Researcher: The target is the EIIA component of an ascorbate-specific PTS system from the Terrabacteria group, possibly a single domain: MSSLNTILPREQIQVIEKMDSWQDAAKLAGQPLLKKGFITKNYIQSVIQSVNDYGPYMVIADYFALLHARPGEGVNHQSISLLVIKEPVDMLGKPVKIFMVLAAEDNQSHLDSLQKIMAIFMEPQNYQLILNGSKEEIITLFSERGIE

The starting design is a 69-residue minibinder: QNFIDLIMSFIKQLKMFIKALKKMLKNLKKKDKKKKGKDKEDIEEVKYPIEFHKELEQILMKLLAKKLQ

Co-folded model of the target and the binder:
Amino acid sequence: MSSLNTILPREQIQVIEKMDSWQDAAKLAGQPLLKKGFITKNYIQSVIQSVNDYGPYMVIADYFALLHARPGEGVNHQSISLLVIKEPVDMLGKPVKIFMVLAAEDNQSHLDSLQKIMAIFMEPQNYQLILNGSKEEIITLFSERGIE
Amino acid sequence: QNFIDLIMSFIKQLKMFIKALKKMLKNLKKKDKKKKGKDKEDIEEVKYPIEFHKELEQILMKLLAKKLQ
């Protein structure tokens, strides 16, 4: 099993101060994966459409949205990206700072990646570091936790 | 202390979303029966987020169990 720094390298981690809308945040969060050809624009559009259709169910914890759509559709390669926005963005009544894109080719790659991500986020000091830390601090966190 | 509270908060939010999605699915199934299957695509679209969040809840419950013992 690859470490998280293999699937969430520094070029797929972004930290910015502000974004005007959650839709723009979703597009920006997906940008590194789109640039590498890991996803298509249709994948991000599917994420946005699902939130429009069913509400902000992708907000799985305070300030944390796990952006995902069906495995395989618009996914060329299993991948993850992370966008942290210092000023909370309104996502249909939910304030969000962490926009993580999860793209999976199949259900099994979903489960493997989710387990590793959740193990990191479930430590409160890690969660606070991701919410409030610098880009370099966040990159280091995912590099160190790959050893688990 | 704090990590248990964080995990419990995630699980609580997931349970709320799963419950809301199941209610939506139940309503779509009632509507589909009246339309004799014409809403099948909408039913399938709601099933995926339910399944995903159930799997995530199970992952979180396993992590919680390991942290407790």

Where do they meet?

Modeller: Two binder helices cover a largely hydrophobic target surface that includes Ile60, Leu66, Leu114, Met118 and Met122. Tyr54, Tyr57, His68, Arg70 and Glu123 add polar groups. Every structure and outcome here is a computed prediction, with no assay behind it. Each mutant is compared with the reference, the best design so far, initially the starting one.

Researcher: What does F52H do? Binder Phe52 sits in the second helix, against target Leu66, His68, Leu102, His110 and Leu114.

Modeller: It underperforms in silico, and no reliable pose emerges. Histidine is smaller and more polar, so it probably suits those leucines less well.

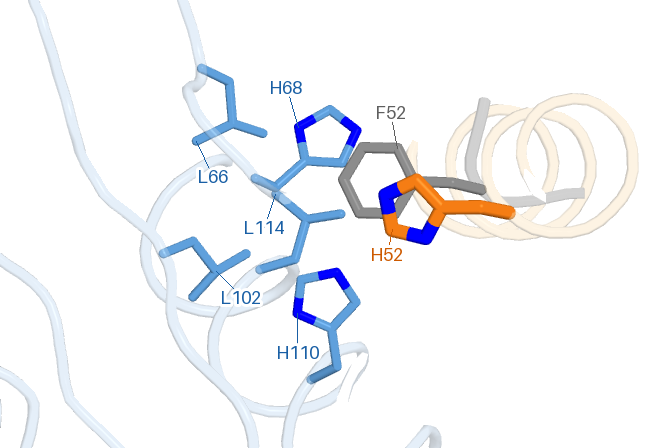
F52H beside target Leu66, His68, Leu102, His110 and Leu114, with the old side chain gray, the new one orange and target residues blue. Each close-up shows one of several predicted models, with close polar atoms joined by dashes; some don't hold up in repeat predictions, and the text doesn't count them.

Researcher: And K67N? Binder Lys67, near the end of that helix, forms a salt bridge with target Glu123.

Modeller: The substitution is predicted to be harmful, and the placement becomes uncertain. Short, neutral asparagine cannot form that bridge, which may explain the loss.

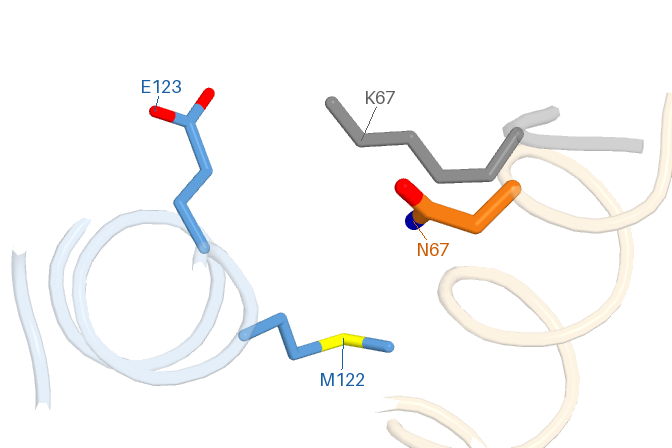
K67N with target Met122 and Glu123.

Researcher: What about F52N, replacing the ring among the target's leucines and histidines with an amide?

Modeller: The modelled interaction gets weaker, with no dependable arrangement to inspect. Asparagine likely leaves space unfilled and puts polar atoms against hydrocarbon.

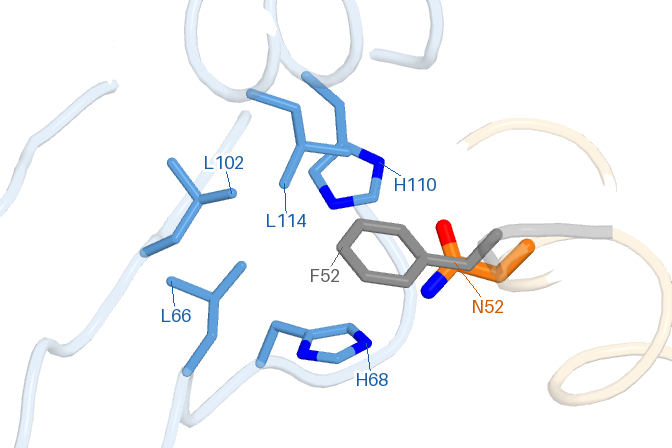
F52N with target Leu66, His68, Leu102, His110 and Leu114.

Researcher: In the binder's first helix, Phe10 touches target Ala61, Phe64, Met118, Met122 and Tyr127. How does F10E fare?

Modeller: It is expected to be a weaker binder, and its pose is unresolved. Taking a carboxylate out of water and into such a nonpolar patch is probably costly.

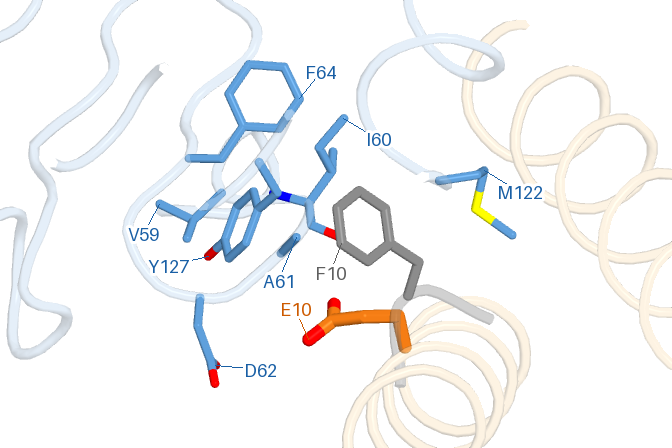
F10E with nearby target residues, including Ala61, Phe64, Met122 and Tyr127.

Researcher: Suppose F52S puts serine where the binder's ring meets target Leu66 and its neighbours?

Modeller: That mutant is inferior by the score and has no trustworthy docking position. Serine presumably supplies too little hydrophobic surface for the pocket.

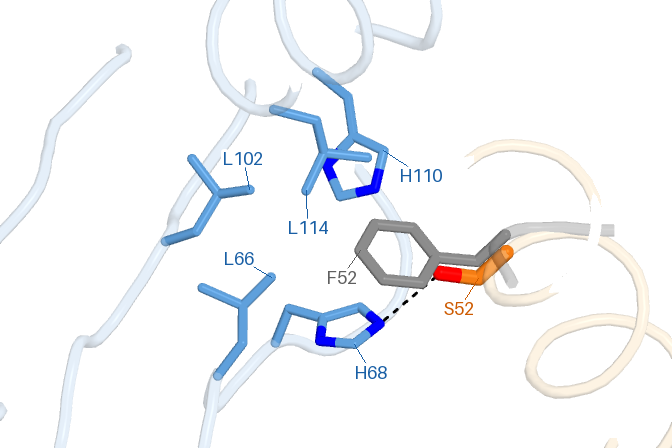
F52S with target Leu66, His68, Leu102, His110 and Leu114.

Researcher: F10Y adds a hydroxyl to the ring that lies against target Phe64 and the methionines. What happens?

Modeller: It underperforms in silico, without a settled pose. Aromaticity alone is apparently insufficient: the hydroxyl may lack room or a hydrogen-bonding partner.

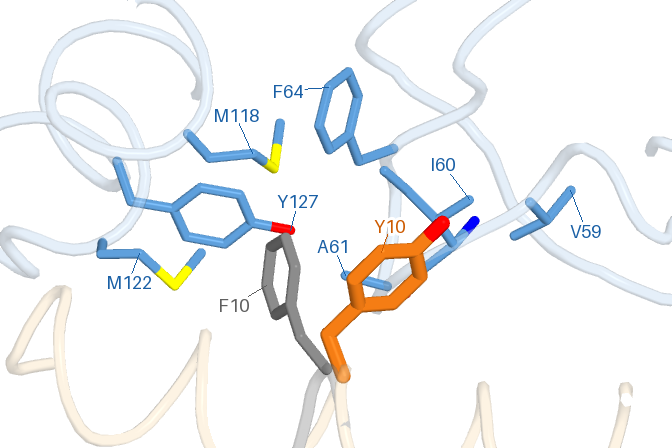
F10Y laid onto the earlier design's pose, with target residues including Ala61, Phe64, Met118, Met122 and Tyr127.

Researcher: Binder Ile59, in the second helix, rests against target Leu114 and Gln115. What comes of I59S?

Modeller: The prediction is that it is harmful, and the complex is too uncertain to read contacts from. Serine probably covers too little of the target helix.

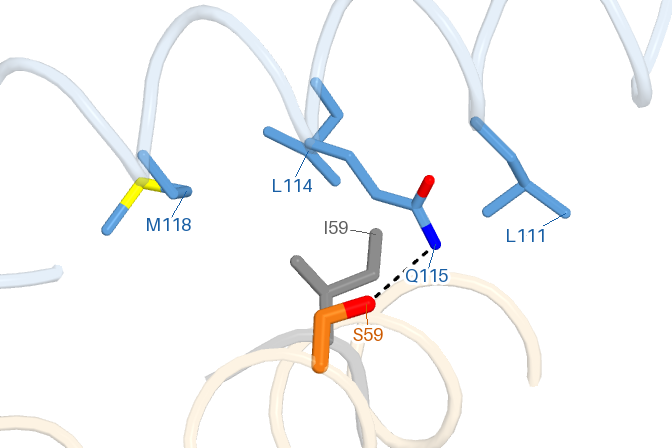
I59S with target Leu111, Leu114, Gln115 and Met118.

Researcher: And I59Y, at that same contact with target Leu114 and Gln115?

Modeller: It is predicted to be harmless, but no better, so the reference stays. Tyr59 keeps target Gln115 and trades Leu114 for Met118. Binder Tyr48 gains a hydrogen bond to target His110, while binder Leu63 loses touch with target Met118 and Ala119. These shifts may cancel. Alongside serine, this suggests that position 59 needs bulk but tolerates different shapes.

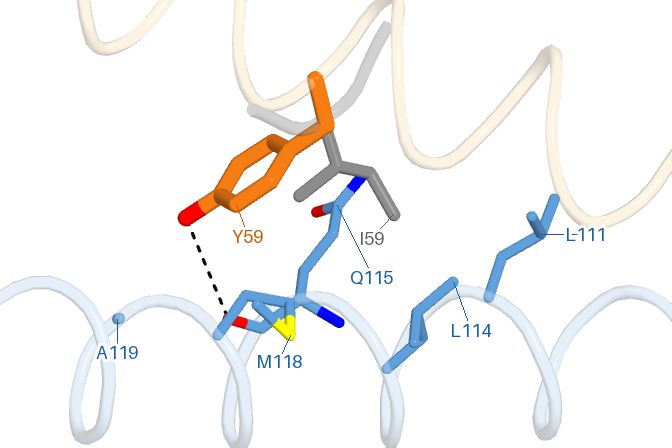
I59Y with target Leu111, Leu114, Gln115, Met118 and Ala119.

Researcher: How about F52R, exchanging the ring in the target's leucine-lined pocket for a long, charged side chain?

Modeller: Expect a weaker binder, with no credible pose. Arginine has size, but none of Phe52's target partners is an acid that could offset its charge, so burial is probably unfavorable.

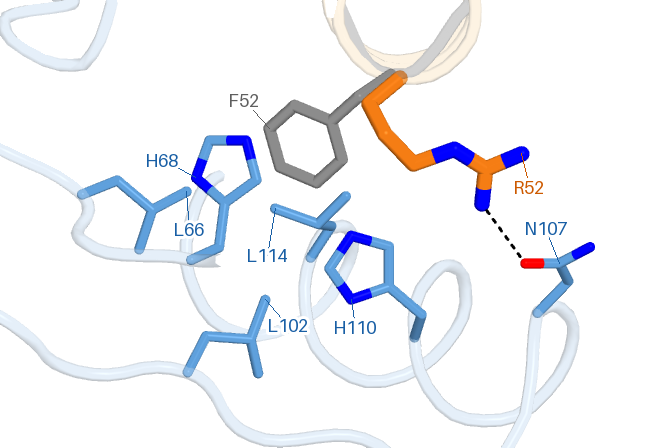
F52R with target Leu66, His68, Leu102, Asn107, His110 and Leu114.

Researcher: One helical turn along, binder Leu56 contacts target Ile60, Leu114 and Met118. What does L56Q give?

Modeller: The modelled interaction weakens, and the binder's position is left in doubt. Glutamine is comparable in size, but its amide likely finds poor partners among those hydrophobic side chains.

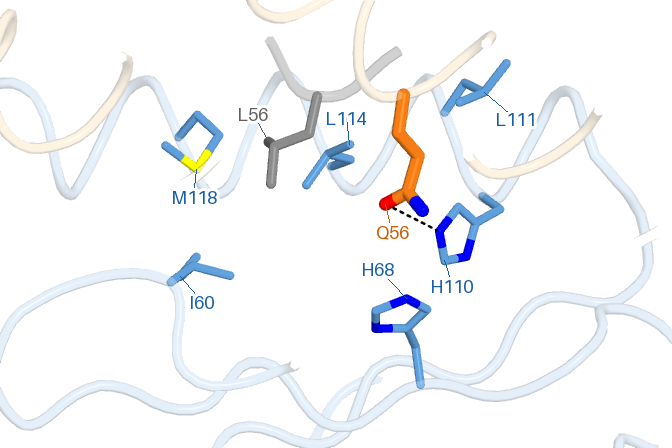
L56Q with target residues including Ile60, Leu114 and Met118.

Researcher: What of F52Y, which keeps a six-membered ring where Phe52 meets target Leu66, His68 and Leu102?

Modeller: It is inferior by the score and cannot be placed reliably. Since smaller, charged and hydroxyl-bearing replacements all lose, the pocket seems to favor a nonpolar ring of phenylalanine's size.

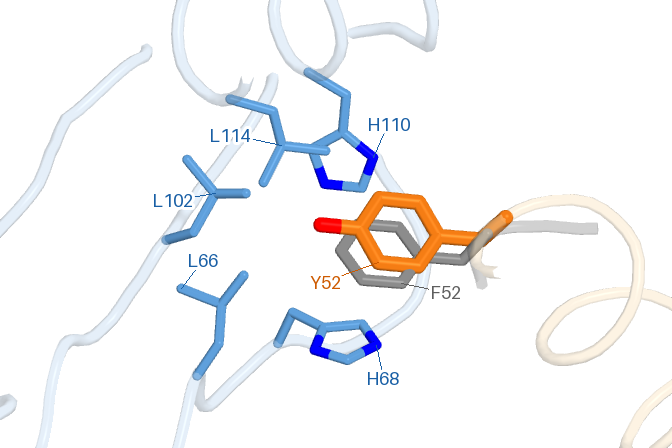
F52Y laid onto the earlier design's pose, with target Leu66, His68, Leu102, His110 and Leu114.

Researcher: Binder Asp42, early in the second helix, only grazes target Tyr54. What is the result of D42H?

Modeller: It outperforms the reference in silico by a wide margin and takes its place. His42 itself still only brushes Tyr54. Elsewhere, binder Phe17 reaches target Lys94, and binder Glu45 hydrogen-bonds to Tyr54 while approaching the like-charged target Asp53. Binder Glu44 loses its backbone hydrogen bond to target Arg70. These contacts do not explain so large a gain, though removing an acid from an acid-rich stretch of the binder might steady the helix.

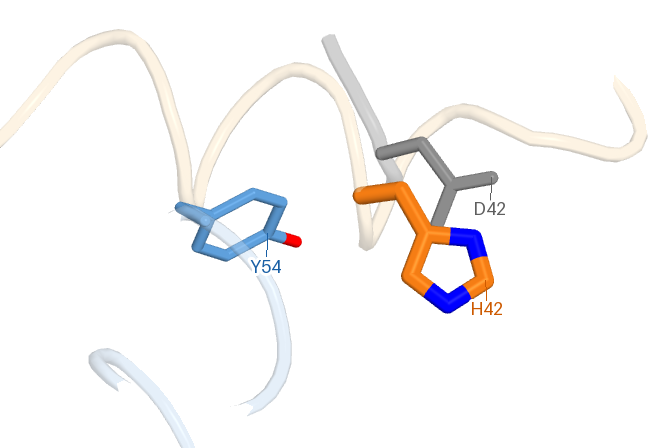
D42H with target Tyr54.

Researcher: With His42 in place, what does P49E do? Binder Pro49 lies within the second helix, against target Tyr57.

Modeller: The modelled interaction gets stronger, and D42H/P49E becomes the reference. Glu49 lies against target His68 and hydrogen-bonds to it. Binder Ala20 and Met24 now meet target Tyr57, and His42 hydrogen-bonds to target Tyr54. Binder Glu45 is no longer close to target Asp53, while binder Phe17 gives up target Pro56 and Lys94. The new polar contact may help, as may replacing proline, which cannot donate a backbone hydrogen bond within a helix. This mutant cannot separate those effects.

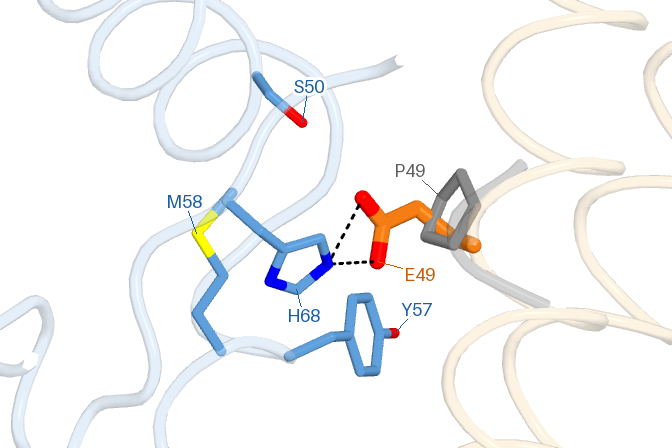
P49E with target Ser50, Tyr57, Met58 and His68.

Researcher: In this reference, binder Phe10 touches target Ile60, Ala61, Phe64, Met118, Met122 and Tyr127. How does F10I compare?

Modeller: It is expected to bind more weakly. Of those partners, Ile10 retains only Ala61 and Met122. Binder Leu6 loses target Pro124 and Tyr127, and binder Glu45 again nears target Asp53. Binder Gln13 swaps its packing against target Ile60 for a hydrogen bond to that residue's backbone, and binder Phe3 reaches target Glu123. Taken with glutamate and tyrosine, this suggests the site needs both the reach and the nonpolar character of phenylalanine.

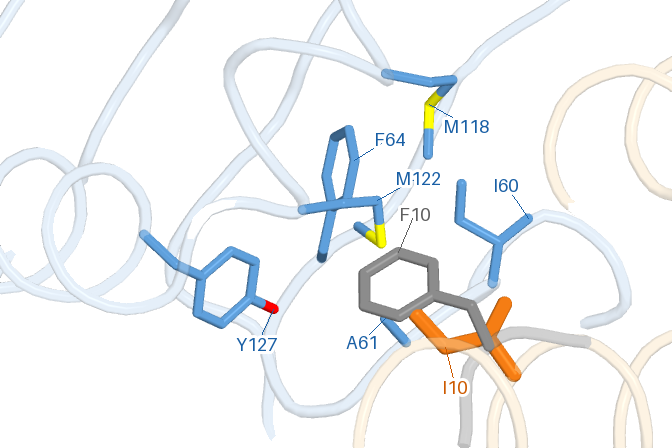
F10I with target Ile60, Ala61, Phe64, Met118, Met122 and Tyr127.

Researcher: Binder Glu44 now makes only glancing contact with target Arg70. What about E44D?

Modeller: The two are about level by the score, so the reference stands. Asp44 is just as marginal a partner for Arg70. Shortening a peripheral side chain while keeping its charge apparently matters little.

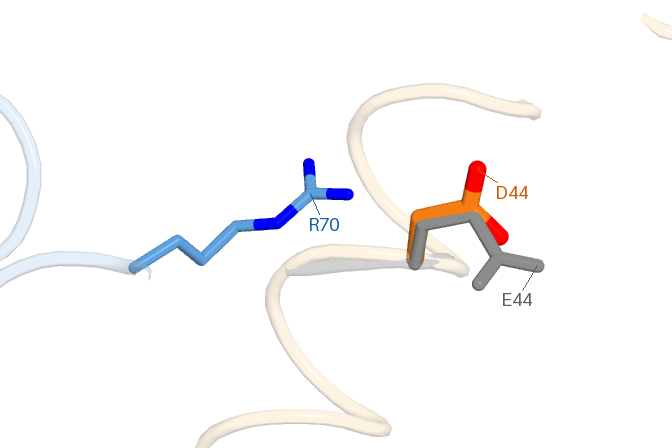
E44D with target Arg70.

Researcher: And H42Q, where binder His42 hydrogen-bonds to target Tyr54?

Modeller: It is predicted to be harmless, with no real gain, and is not carried forward. Gln42 merely skims Tyr54, so the hydrogen bond seems dispensable. That hints that the earlier gain came more from removing aspartate than from adding histidine.

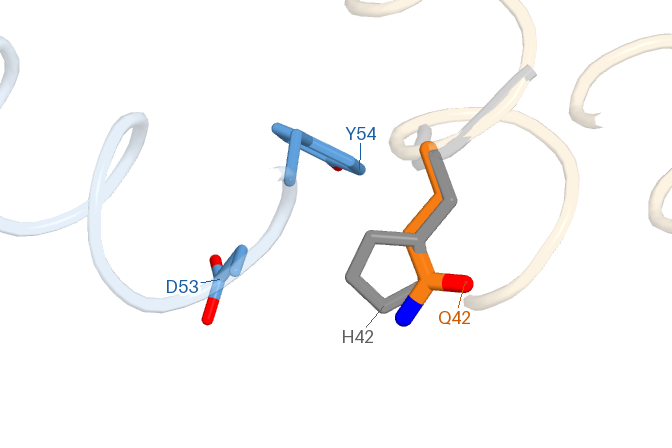
H42Q with target Asp53 and Tyr54.

Researcher: Which design is best overall?

Modeller: D42H/P49E, which far outperforms the start in silico and has a confidently predicted interface: QNFIDLIMSFIKQLKMFIKALKKMLKNLKKKDKKKKGKDKEHIEEVKYEIEFHKELEQILMKLLAKKLQ

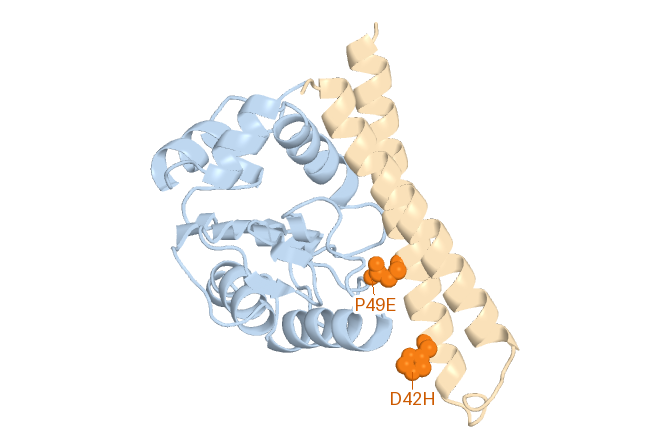
The whole final complex, with the target pale blue, the binder pale orange and the side chains changed by D42H/P49E as orange spheres.

Researcher: So what does this target want from a binder?

Modeller: The predictions favor a hydrophobic core built on phenylalanine at binder positions 10 and 52. The first spans the patch around target Phe64 and Met122, and the second sits by target Leu66, His68 and Leu102. Position 56 does better with leucine than glutamine, and position 59 needs a bulky side chain, whether isoleucine or tyrosine.

Around that core, they favor Lys67 facing target Glu123, Glu49 facing target His68, and histidine or glutamine at 42. Either acid serves at 44. Binder Glu41 and Glu45 also form salt bridges with target Arg70 in the final model, although no substitution tests them. The things to avoid are small, polar or charged replacements in the core, even an added hydroxyl on either phenylalanine, along with asparagine at 67, aspartate at 42 and proline at 49.